# Tuning a nanobody against an ACT domain-containing protein

The target is an ACT domain-containing protein from Eubacteriales: MAIKQLSIFVENKEGKLVTITDSIANAGIDIRALSVADTQDFGIFRLIVTDPEKAKEALESSGCFVSITQVVGVSIPDEPGSLAKIVNILARYNINIEYMYAFITVSGKEASVVLRVADNEAAEKILTENGVKLLEESDIVKF

The starting nanobody, numbered sequentially along the chain: EVQLVESGGGVVQPGGSLRLSCVASRINYRLDLVAWYRQTPGNQRDWLATIVMSRYQTYADSVKGRFTVSRDNAKNTVYLQMNSLRPEDTALYYCRDEENAYWGQGTLVTVSS

The predicted pose of the binder on its target:
């Protein structure tokens, strides 16, 4: 099952990371993963948080453009080649990874990664059939 | 596997108008951050306009006041309304999903008398 990512669009990134992280912290919400990307005129902050709906509300109250994006989370062994295996599985089945990033926190001997793909159900089915453990929202809370 | 498809290009006289459309090939694919670009032969693609979540729009100075970007959420379609067209607006026009870096294949606009 797909997990929820906050996609935060900012016209000028200067000072916005502080505002975003403060707003989330003040709402009592933990950040599990974070990625920052740029486009021509906008920065994109991507967050996995413990309470995405509450975080969205808090960020919108501070004037942010926030969307909830469904992404695939995977748990992989924290050893050489584990990520390459995931990438190769998806490539074999012609599934593009649009972007990916790692979780800040680690659970045991495993690393967690976010994958953005166009068709979450197709990717989840292929990954599961190839023995890859998928994350659920309940996993995000437990970190 | 996701393609953006532009349409609405054509031949128009100077001073005329055209409305371009941009849709994703996949149903229910979210287009939260979309930009329009254009390209003339031998040149880089020039940014024209961006729309954020149907709520905020920005424009390049060269088209401000003449072009309007908008979104119809029910049709999941982004539009570029081009008014007061000039010969120098002749180009191949692209939409781009800025969040995921998908390009369309372009639609040709020709402004000539």
């Amino acid at each position: 099952m797909a997990i929820k990512q906050l996609s935060i669009f900012v016209e000028n990134k200067e000072g916005k990371l502080v505002t975003i992280t403060d707003s989330i912290a003040n709402a009592g919400i933990d950040i599990r993963a974070l990625s920052v990307a740029d486009t021509q005129d906008f920065g994109i902050f991507r967050l996995i948080v413990t309470d995405p709906e509450k975080a969205k509300e808090a960020l919108e109250s501070s004037g942010c453009f926030v969307s909830i994006t469904q992404v695939v989370g995977v748990s992989i062994p924290d050893e050489p080649g584990s990520l390459a295996k995931i990438v190769n599985i998806l490539a074999r089945y012609n599934i593009n990874i649009e972007y990916m990033y790692a979780f800040i926190t680690v659970s045991g001997k495993e690393a967690s990664v976010v994958l953005r793909v166009a068709d979450n159900e197709a990717a989840e089915k292929i990954l599961t059939e190839n023995g890859v453990k998928l994350l659920e929202e309940s996993d995000i809370v437990k970190f | 596997e996701v393609q953006l498809v532009e349409s609405g290009g054509g031949v128009v006289q100077p001073g005329g108008s055209l409305r371009l459309s941009c849709v994703a090939s996949r149903i229910n694919y979210r287009l939260d951050l979309v930009a329009w670009y254009r390209q003339t032969p031998g040149n880089q693609r020039d940014w024209l306009a961006t729309i954020v979540m149907s709520r905020y729009q920005t424009y390049a100075d060269s088209v401000k006041g003449r072009f309007t970007v908008s979104r119809d959420n029910a049709k999941n379609t982004v539009y570029l309304q081009m008014n007061s067209l000039r010969p120098e607006d002749t180009a191949l026009y692209y939409c781009r999903d800025e969040e995921n870096a998908y390009w369309g294949q372009g639609t040709l606009v020709t402004v000539s008398s």

No experiment stands behind the structures or binding outcomes here; all are predictions.

## Design 1: D32G

Problem: In the binder's CDR1, D32 rests on target F9 and hydrogen-bonds to S67. Is D32G predicted to strengthen or weaken binding?

Solution: Predicted to weaken it, so the starting nanobody remains the parent sequence. Glycine only grazes target F9 and F65, the pose shifts, and binder R26 loses target A118 and D119. The missing side chain probably helped position the loop.

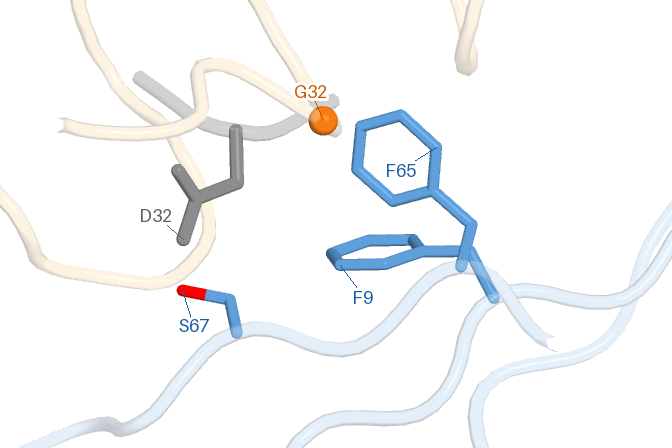
D32G (old side chain gray, new orange) beside target F9, F65 and S67 (blue). Each close-up shows one of several predicted models, with close polar atoms joined by dashes; the text counts only contacts that most of the models share.

## Design 2: L33W+T58S

Problem: Binder L33 lies against target F9, F42 and I44, while T58 in CDR2 merely brushes E11, D41 and F42. With L33W+T58S, does the modelled binder hold on any differently?

Solution: Yes, it loses much of its predicted hold, and no reliable pose emerges. Tryptophan may be too large for this hydrophobic patch, though T58S could also contribute.

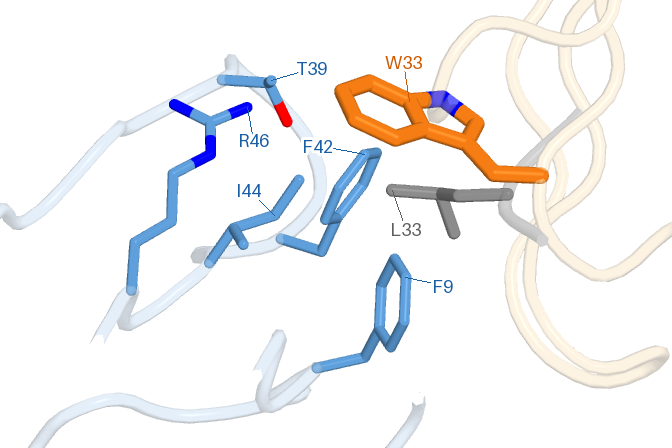
L33W near target F9, F42 and I44.

## Design 3: M53Y

Problem: M53, in the binder's CDR2, contacts target F9, F65, V66 and S67. Is it correct to expect M53Y to outperform the parent sequence?

Solution: Incorrect; it is predicted to underperform badly, with no dependable placement. Flexible methionine can presumably follow a surface that a rigid ring cannot.

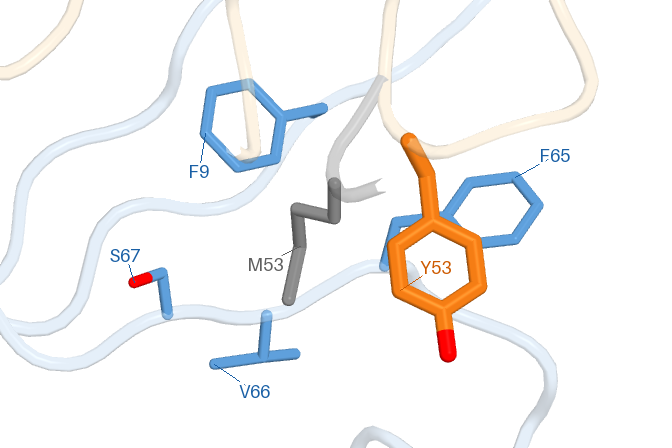
M53Y with target F9, F65, V66 and S67.

## Design 4: M53Y+E98S

Problem: Binder M53 has those same neighbors, and binder E98 in CDR3 touches target T39. Should M53Y+E98S strengthen or weaken predicted binding?

Solution: Weaken it greatly. The pose is again uncertain. M53Y did this alone, so we learn only that E98S offers no rescue.

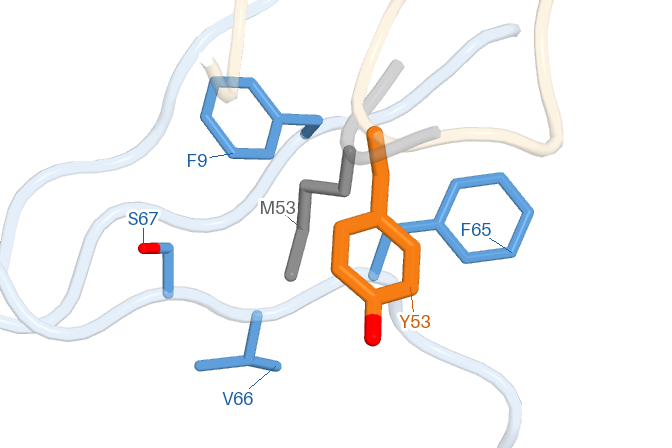
M53Y from the paired mutations, beside target F9, F65, V66 and S67.

## Design 5: Y29N+Y56R

Problem: Binder Y29 skims target E98 and R116. Binder Y56 hydrogen-bonds to target E11 and leans on F42 and F65. Does Y29N+Y56R change the predicted hold?

Solution: Yes, the model holds on better, and this becomes the parent sequence. R56 forms a salt bridge with target E11 and still touches F65. N29 finds no consistent partner, and binder R26 loses its hydrogen bond to the target's A118 backbone. Pairing opposite charges plausibly helps, but this design cannot divide the credit.

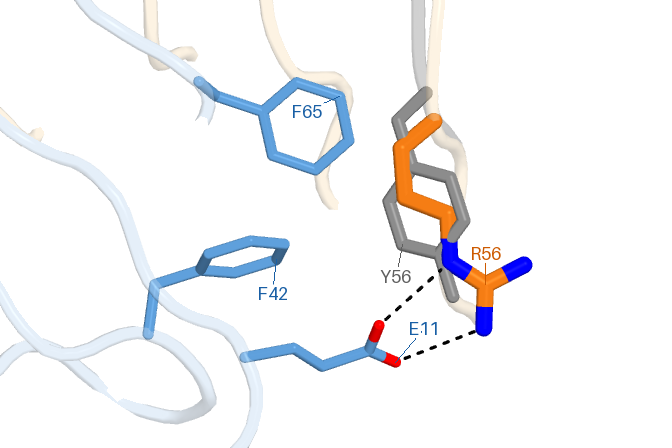
Y56R facing target E11, F42 and F65.

## Design 6: T50S+N100T

Problem: Binder T50 in CDR2 hydrogen-bonds to target D41 and touches F42; binder N100 in CDR3 hydrogen-bonds to target R116. Is T50S+N100T expected to outperform the parent sequence?

Solution: It is, and both mutations carry forward. S50 stays on target F42, and T100 nestles against target E98 and R116. Binder R26 gains a salt bridge to target E98, albeit near the like-charged R116, and binder N28 reaches target N120. Binder L33 and M53 shed some packing. The gain may reflect this wider resettling, and neither mutation can claim it alone.

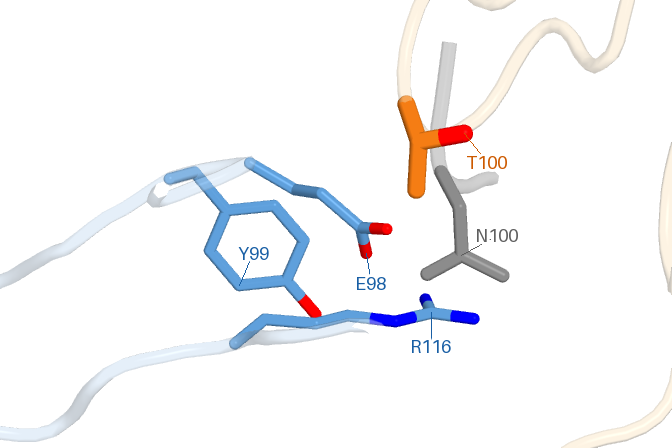
N100T beside target E98, Y99 and R116.

## Design 7: N29Q+T100N

Problem: Binder N29 now sits on target T69 and Q70, hydrogen-bonding to the Q70 backbone, while T100 meets target E98 and R116. Is N29Q+T100N predicted to strengthen or weaken binding?

Solution: Predicted to weaken it sharply, leaving no trustworthy pose. Glutamine's extra carbon may misplace the amide. Asparagine at 100 allowed a pose earlier, so its share of the loss is unclear.

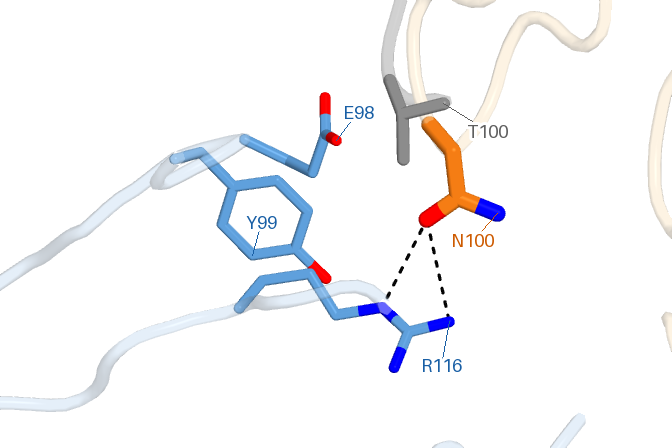
T100N near target E98, Y99 and R116.

## Design 8: I27L+T100H

Problem: Binder I27 in CDR1 touches target D119, and T100 contacts target E98 and R116. If we swap in I27L+T100H, does the predicted grip change?

Solution: Yes, it loosens greatly, and the binder cannot be placed reliably. Both mutations remove a beta-branched residue, which could alter loop shape, and histidine adds bulk. Either might be responsible.

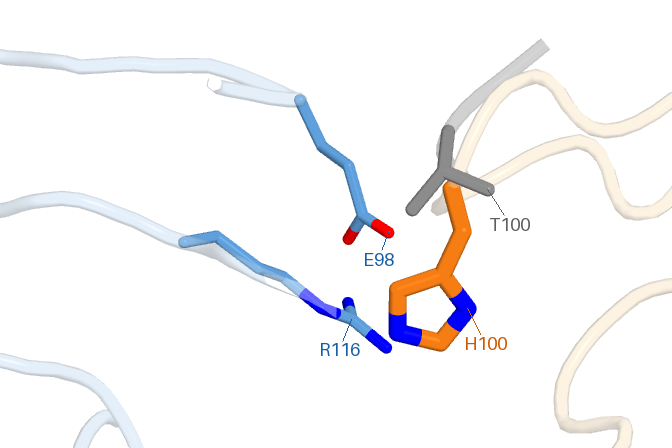
T100H laid onto the parent's pose, with target E98 and R116.

## Design 9: N28G+T100N

Problem: Binder N28 touches and hydrogen-bonds to target N120, with T100 still against target E98 and R116. Would N28G+T100N outperform the parent sequence in predicted binding?

Solution: No; it falls far behind, without a settled pose. Glycine removes a side chain and may slacken CDR1. However, every design replacing T100 has fared poorly, always alongside another mutation, so the cause stays open.

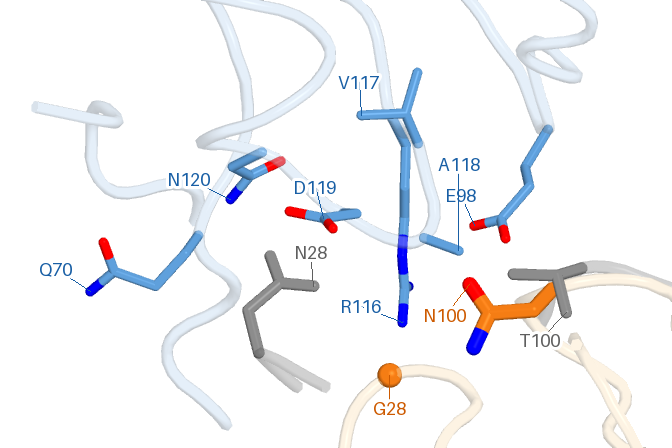
N28G+T100N overlaid on the parent's pose, near target E98, R116, D119 and N120.

## Design 10: D32Y

Problem: Binder D32 still touches target F9 and hydrogen-bonds to S67. Does D32Y strengthen or weaken computed binding?

Solution: It weakens it severely, and no credible pose is found. Although aromatic residues lie nearby, a site fitted to short aspartate probably lacks room for tyrosine.

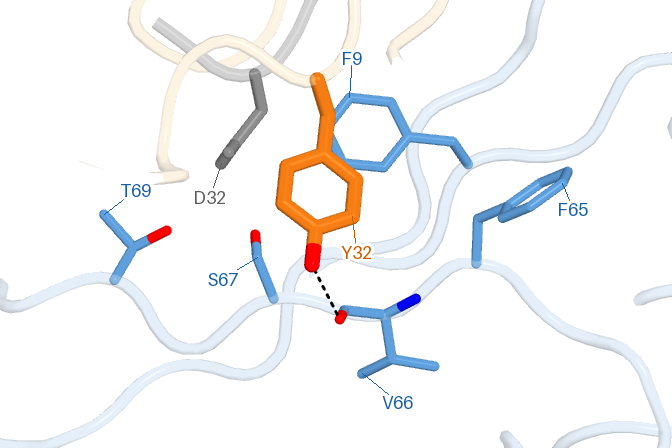
D32Y among target F9, F65 and S67.

## Design 11: S50H

Problem: Binder S50 rests against target F42. With S50H, does the modelled binder hold on any differently?

Solution: Yes, its predicted hold is far poorer and its placement uncertain. Threonine and serine both fit here, suggesting that histidine's ring crowds the site.

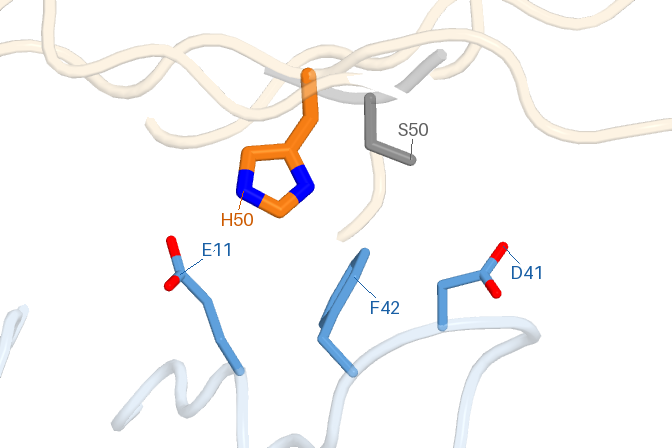
S50H beside target E11, D41 and F42.

## Design 12: N29Y

Problem: Binder N29 contacts target T69 and Q70, including the backbone hydrogen bond. Is it correct to expect N29Y, which restores the original residue, to outperform the parent sequence?

Solution: Incorrect; it is predicted to underperform. Tyrosine only skims target E98 and R116. Binder R30 gains a hydrogen bond to the target's I68 backbone, but R26 loses its salt bridge and I27 leaves target D119. This lone mutation shows that asparagine is favored here, probably because it seats CDR1 against Q70.

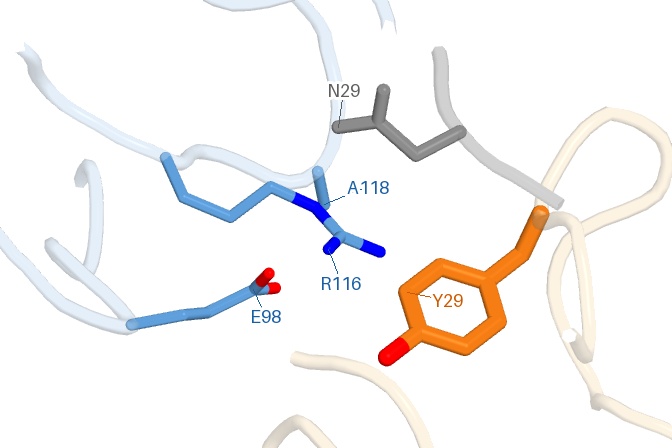
N29Y near target E98, R116 and A118, with the parent laid onto the new pose.

## Design 13: L33K+Y102H

Problem: Binder L33 now contacts target F9, T39 and F42. Binder Y102 in CDR3 hydrogen-bonds to target N96 and E98. Is L33K+Y102H predicted to strengthen or weaken binding?

Solution: Predicted to weaken it drastically, with no firm pose. Burying lysine's charge among phenylalanines is likely costly, and the shorter histidine may miss tyrosine's partners. The effects cannot be separated.

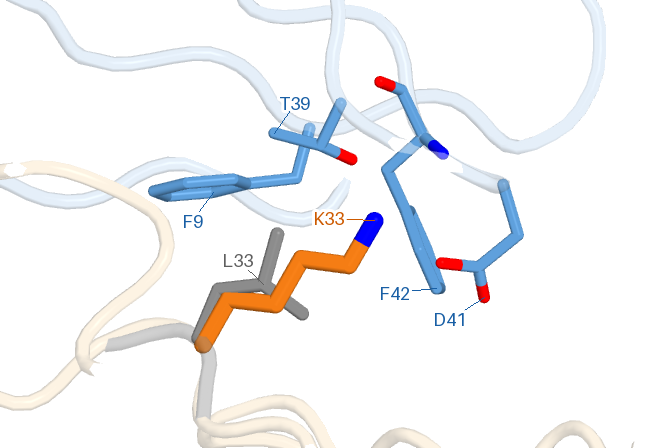
L33K placed on the parent's pose, with target F9, T39 and F42.

## Design 14: R26I+D32L

Problem: Binder R26 forms a salt bridge with target E98, close to R116, and D32 meets target F9 and S67. Does R26I+D32L alter the predicted hold?

Solution: Yes, most of it is lost in the model, and the binder adopts another pose. L32 touches target S7, F9, F65 and S67, while I26 has no lasting contact. The added packing apparently cannot replace the lost salt bridge and hydrogen bond.

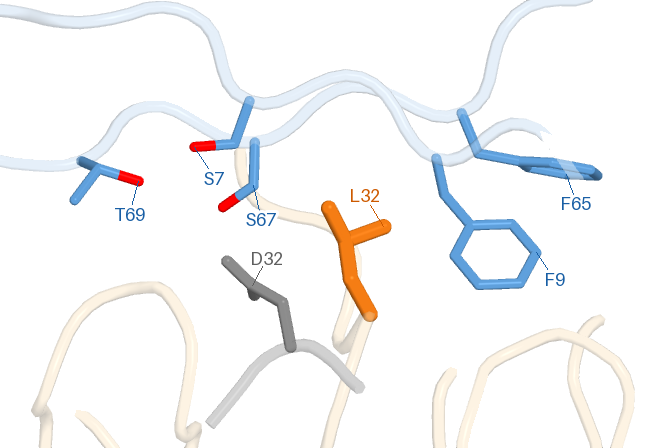
D32L with target S7, F9, F65 and S67.

## Design 15: D32N

Problem: Binder D32 lies on target F9 and hydrogen-bonds to S67. Is D32N expected to outperform the parent sequence?

Solution: It is, and it becomes the new parent sequence. N32 keeps the same contacts, so they do not explain the gain. Perhaps a neutral amide costs less to bury beside F9 than a charged carboxylate does.

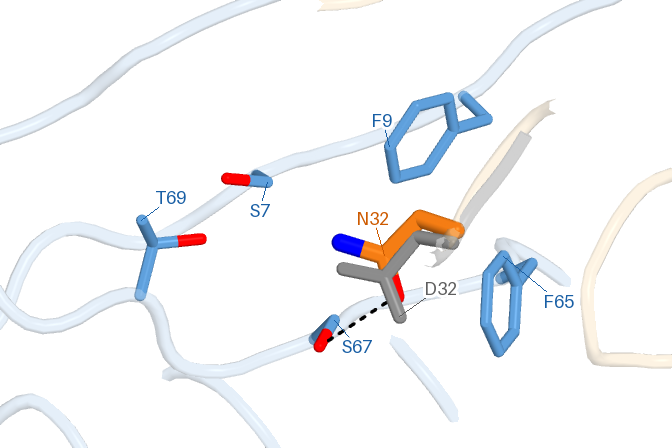
D32N beside target F9 and S67.

## Design 16: V52L

Problem: V52, in the binder's CDR2, touches target F42 and F65. Should V52L strengthen or weaken predicted binding?

Solution: Strengthen it, and the mutation is kept. Leucine reaches target F9 as well, probably filling the space among the phenylalanines better. This comes despite binder V2 leaving target A118 and binder E98 nearing the like-charged target D41.

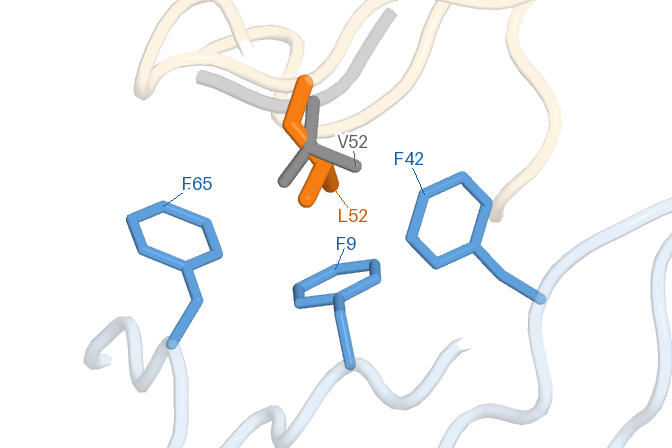
V52L among target F9, F42 and F65.

## Design 17: N32S+E99N

Problem: Binder N32 contacts target F9 and S67. Binder E99 in CDR3 touches target F9, makes a backbone hydrogen bond with R46 and forms a salt bridge with R116. With N32S+E99N, does the modelled binder hold on differently?

Solution: Yes, its predicted hold is much weaker. S32 keeps F9 but loses the S67 hydrogen bond. N99 keeps F9 and R46 and hydrogen-bonds to target S7 and T69, but gives up the salt bridge. Binder R26 and I27 also lose their partners. The new contacts seem a poor exchange, though neither mutation is isolated.

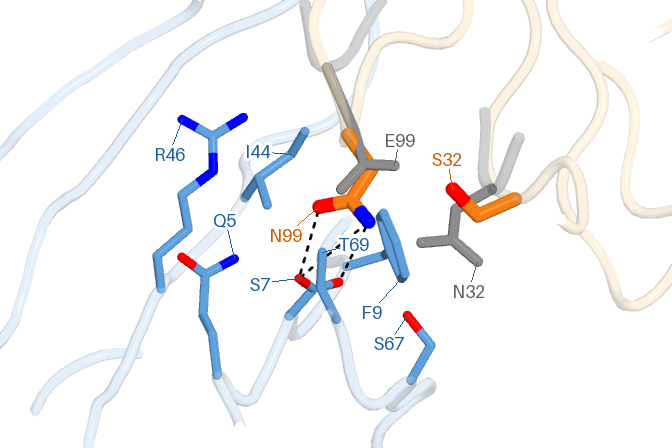
N32S+E99N near target S7, F9, R46, S67 and T69.

## Design 18: N32T+S50A

Problem: Binder N32 touches target F9 and hydrogen-bonds to S67, while S50 now hydrogen-bonds to target D41. Would N32T+S50A outperform the parent sequence in predicted binding?

Solution: No; it trails by a wide margin, with no convincing pose. Alanine lacks the hydroxyl for D41, and threonine may not reach S67. Either change could account for the loss.

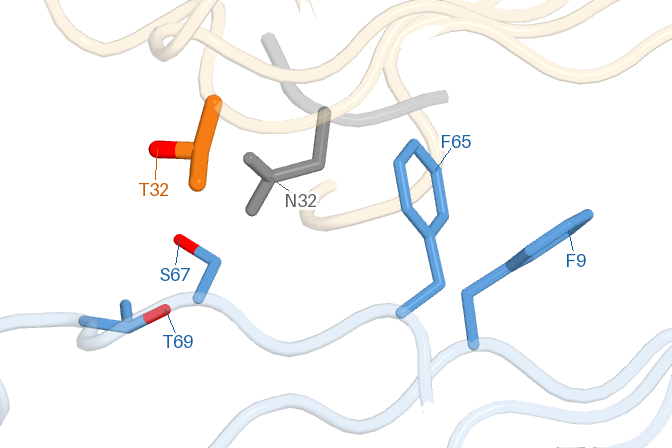
N32T with target F9, F65 and S67.

## What this target wants

The best is design 16, carrying Y29N+D32N+T50S+V52L+Y56R+N100T. It has a confidently modelled interface and is predicted to bind far better than the start.

Its sequence: EVQLVESGGGVVQPGGSLRLSCVASRINNRLNLVAWYRQTPGNQRDWLASILMSRRQTYADSVKGRFTVSRDNAKNTVYLQMNSLRPEDTALYYCRDEETAYWGQGTLVTVSS

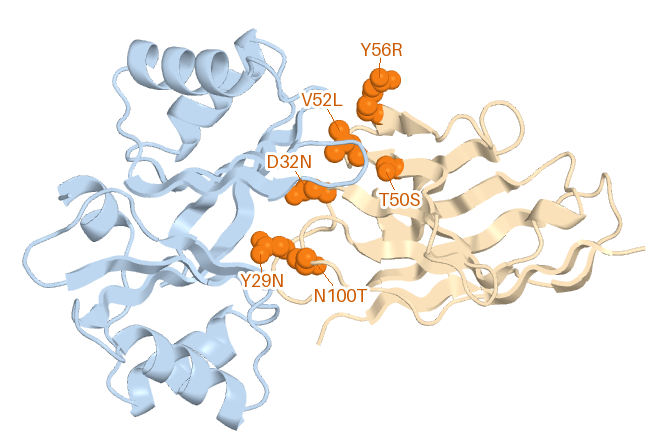
The final complex, target pale blue and binder pale orange, with mutated side chains as orange spheres.

The predictions favor medium-sized hydrophobic residues over target F9, F42 and F65: leucine at binder positions 33 and 52, and methionine at 53. Beside them, they favor compact polar residues, with N32 bonding to target S67, S50 to D41, and N29 to the Q70 backbone. The evidence is clearest at 29, 32, 52 and 53, where single mutations were compared.

With less direct support, they favor keeping the salt bridges from binder R56 to target E11, binder E99 to target R116, and binder R26 to target E98. Binder T100 and Y102 also sit against target E98, while I27 and N28 meet the target's D119 and N120.

The predictions argue against rings at binder positions 29, 32, 50 and 53, and against glycine at 32. More tentatively, they discourage bulk or charge at 33 and replacing T100.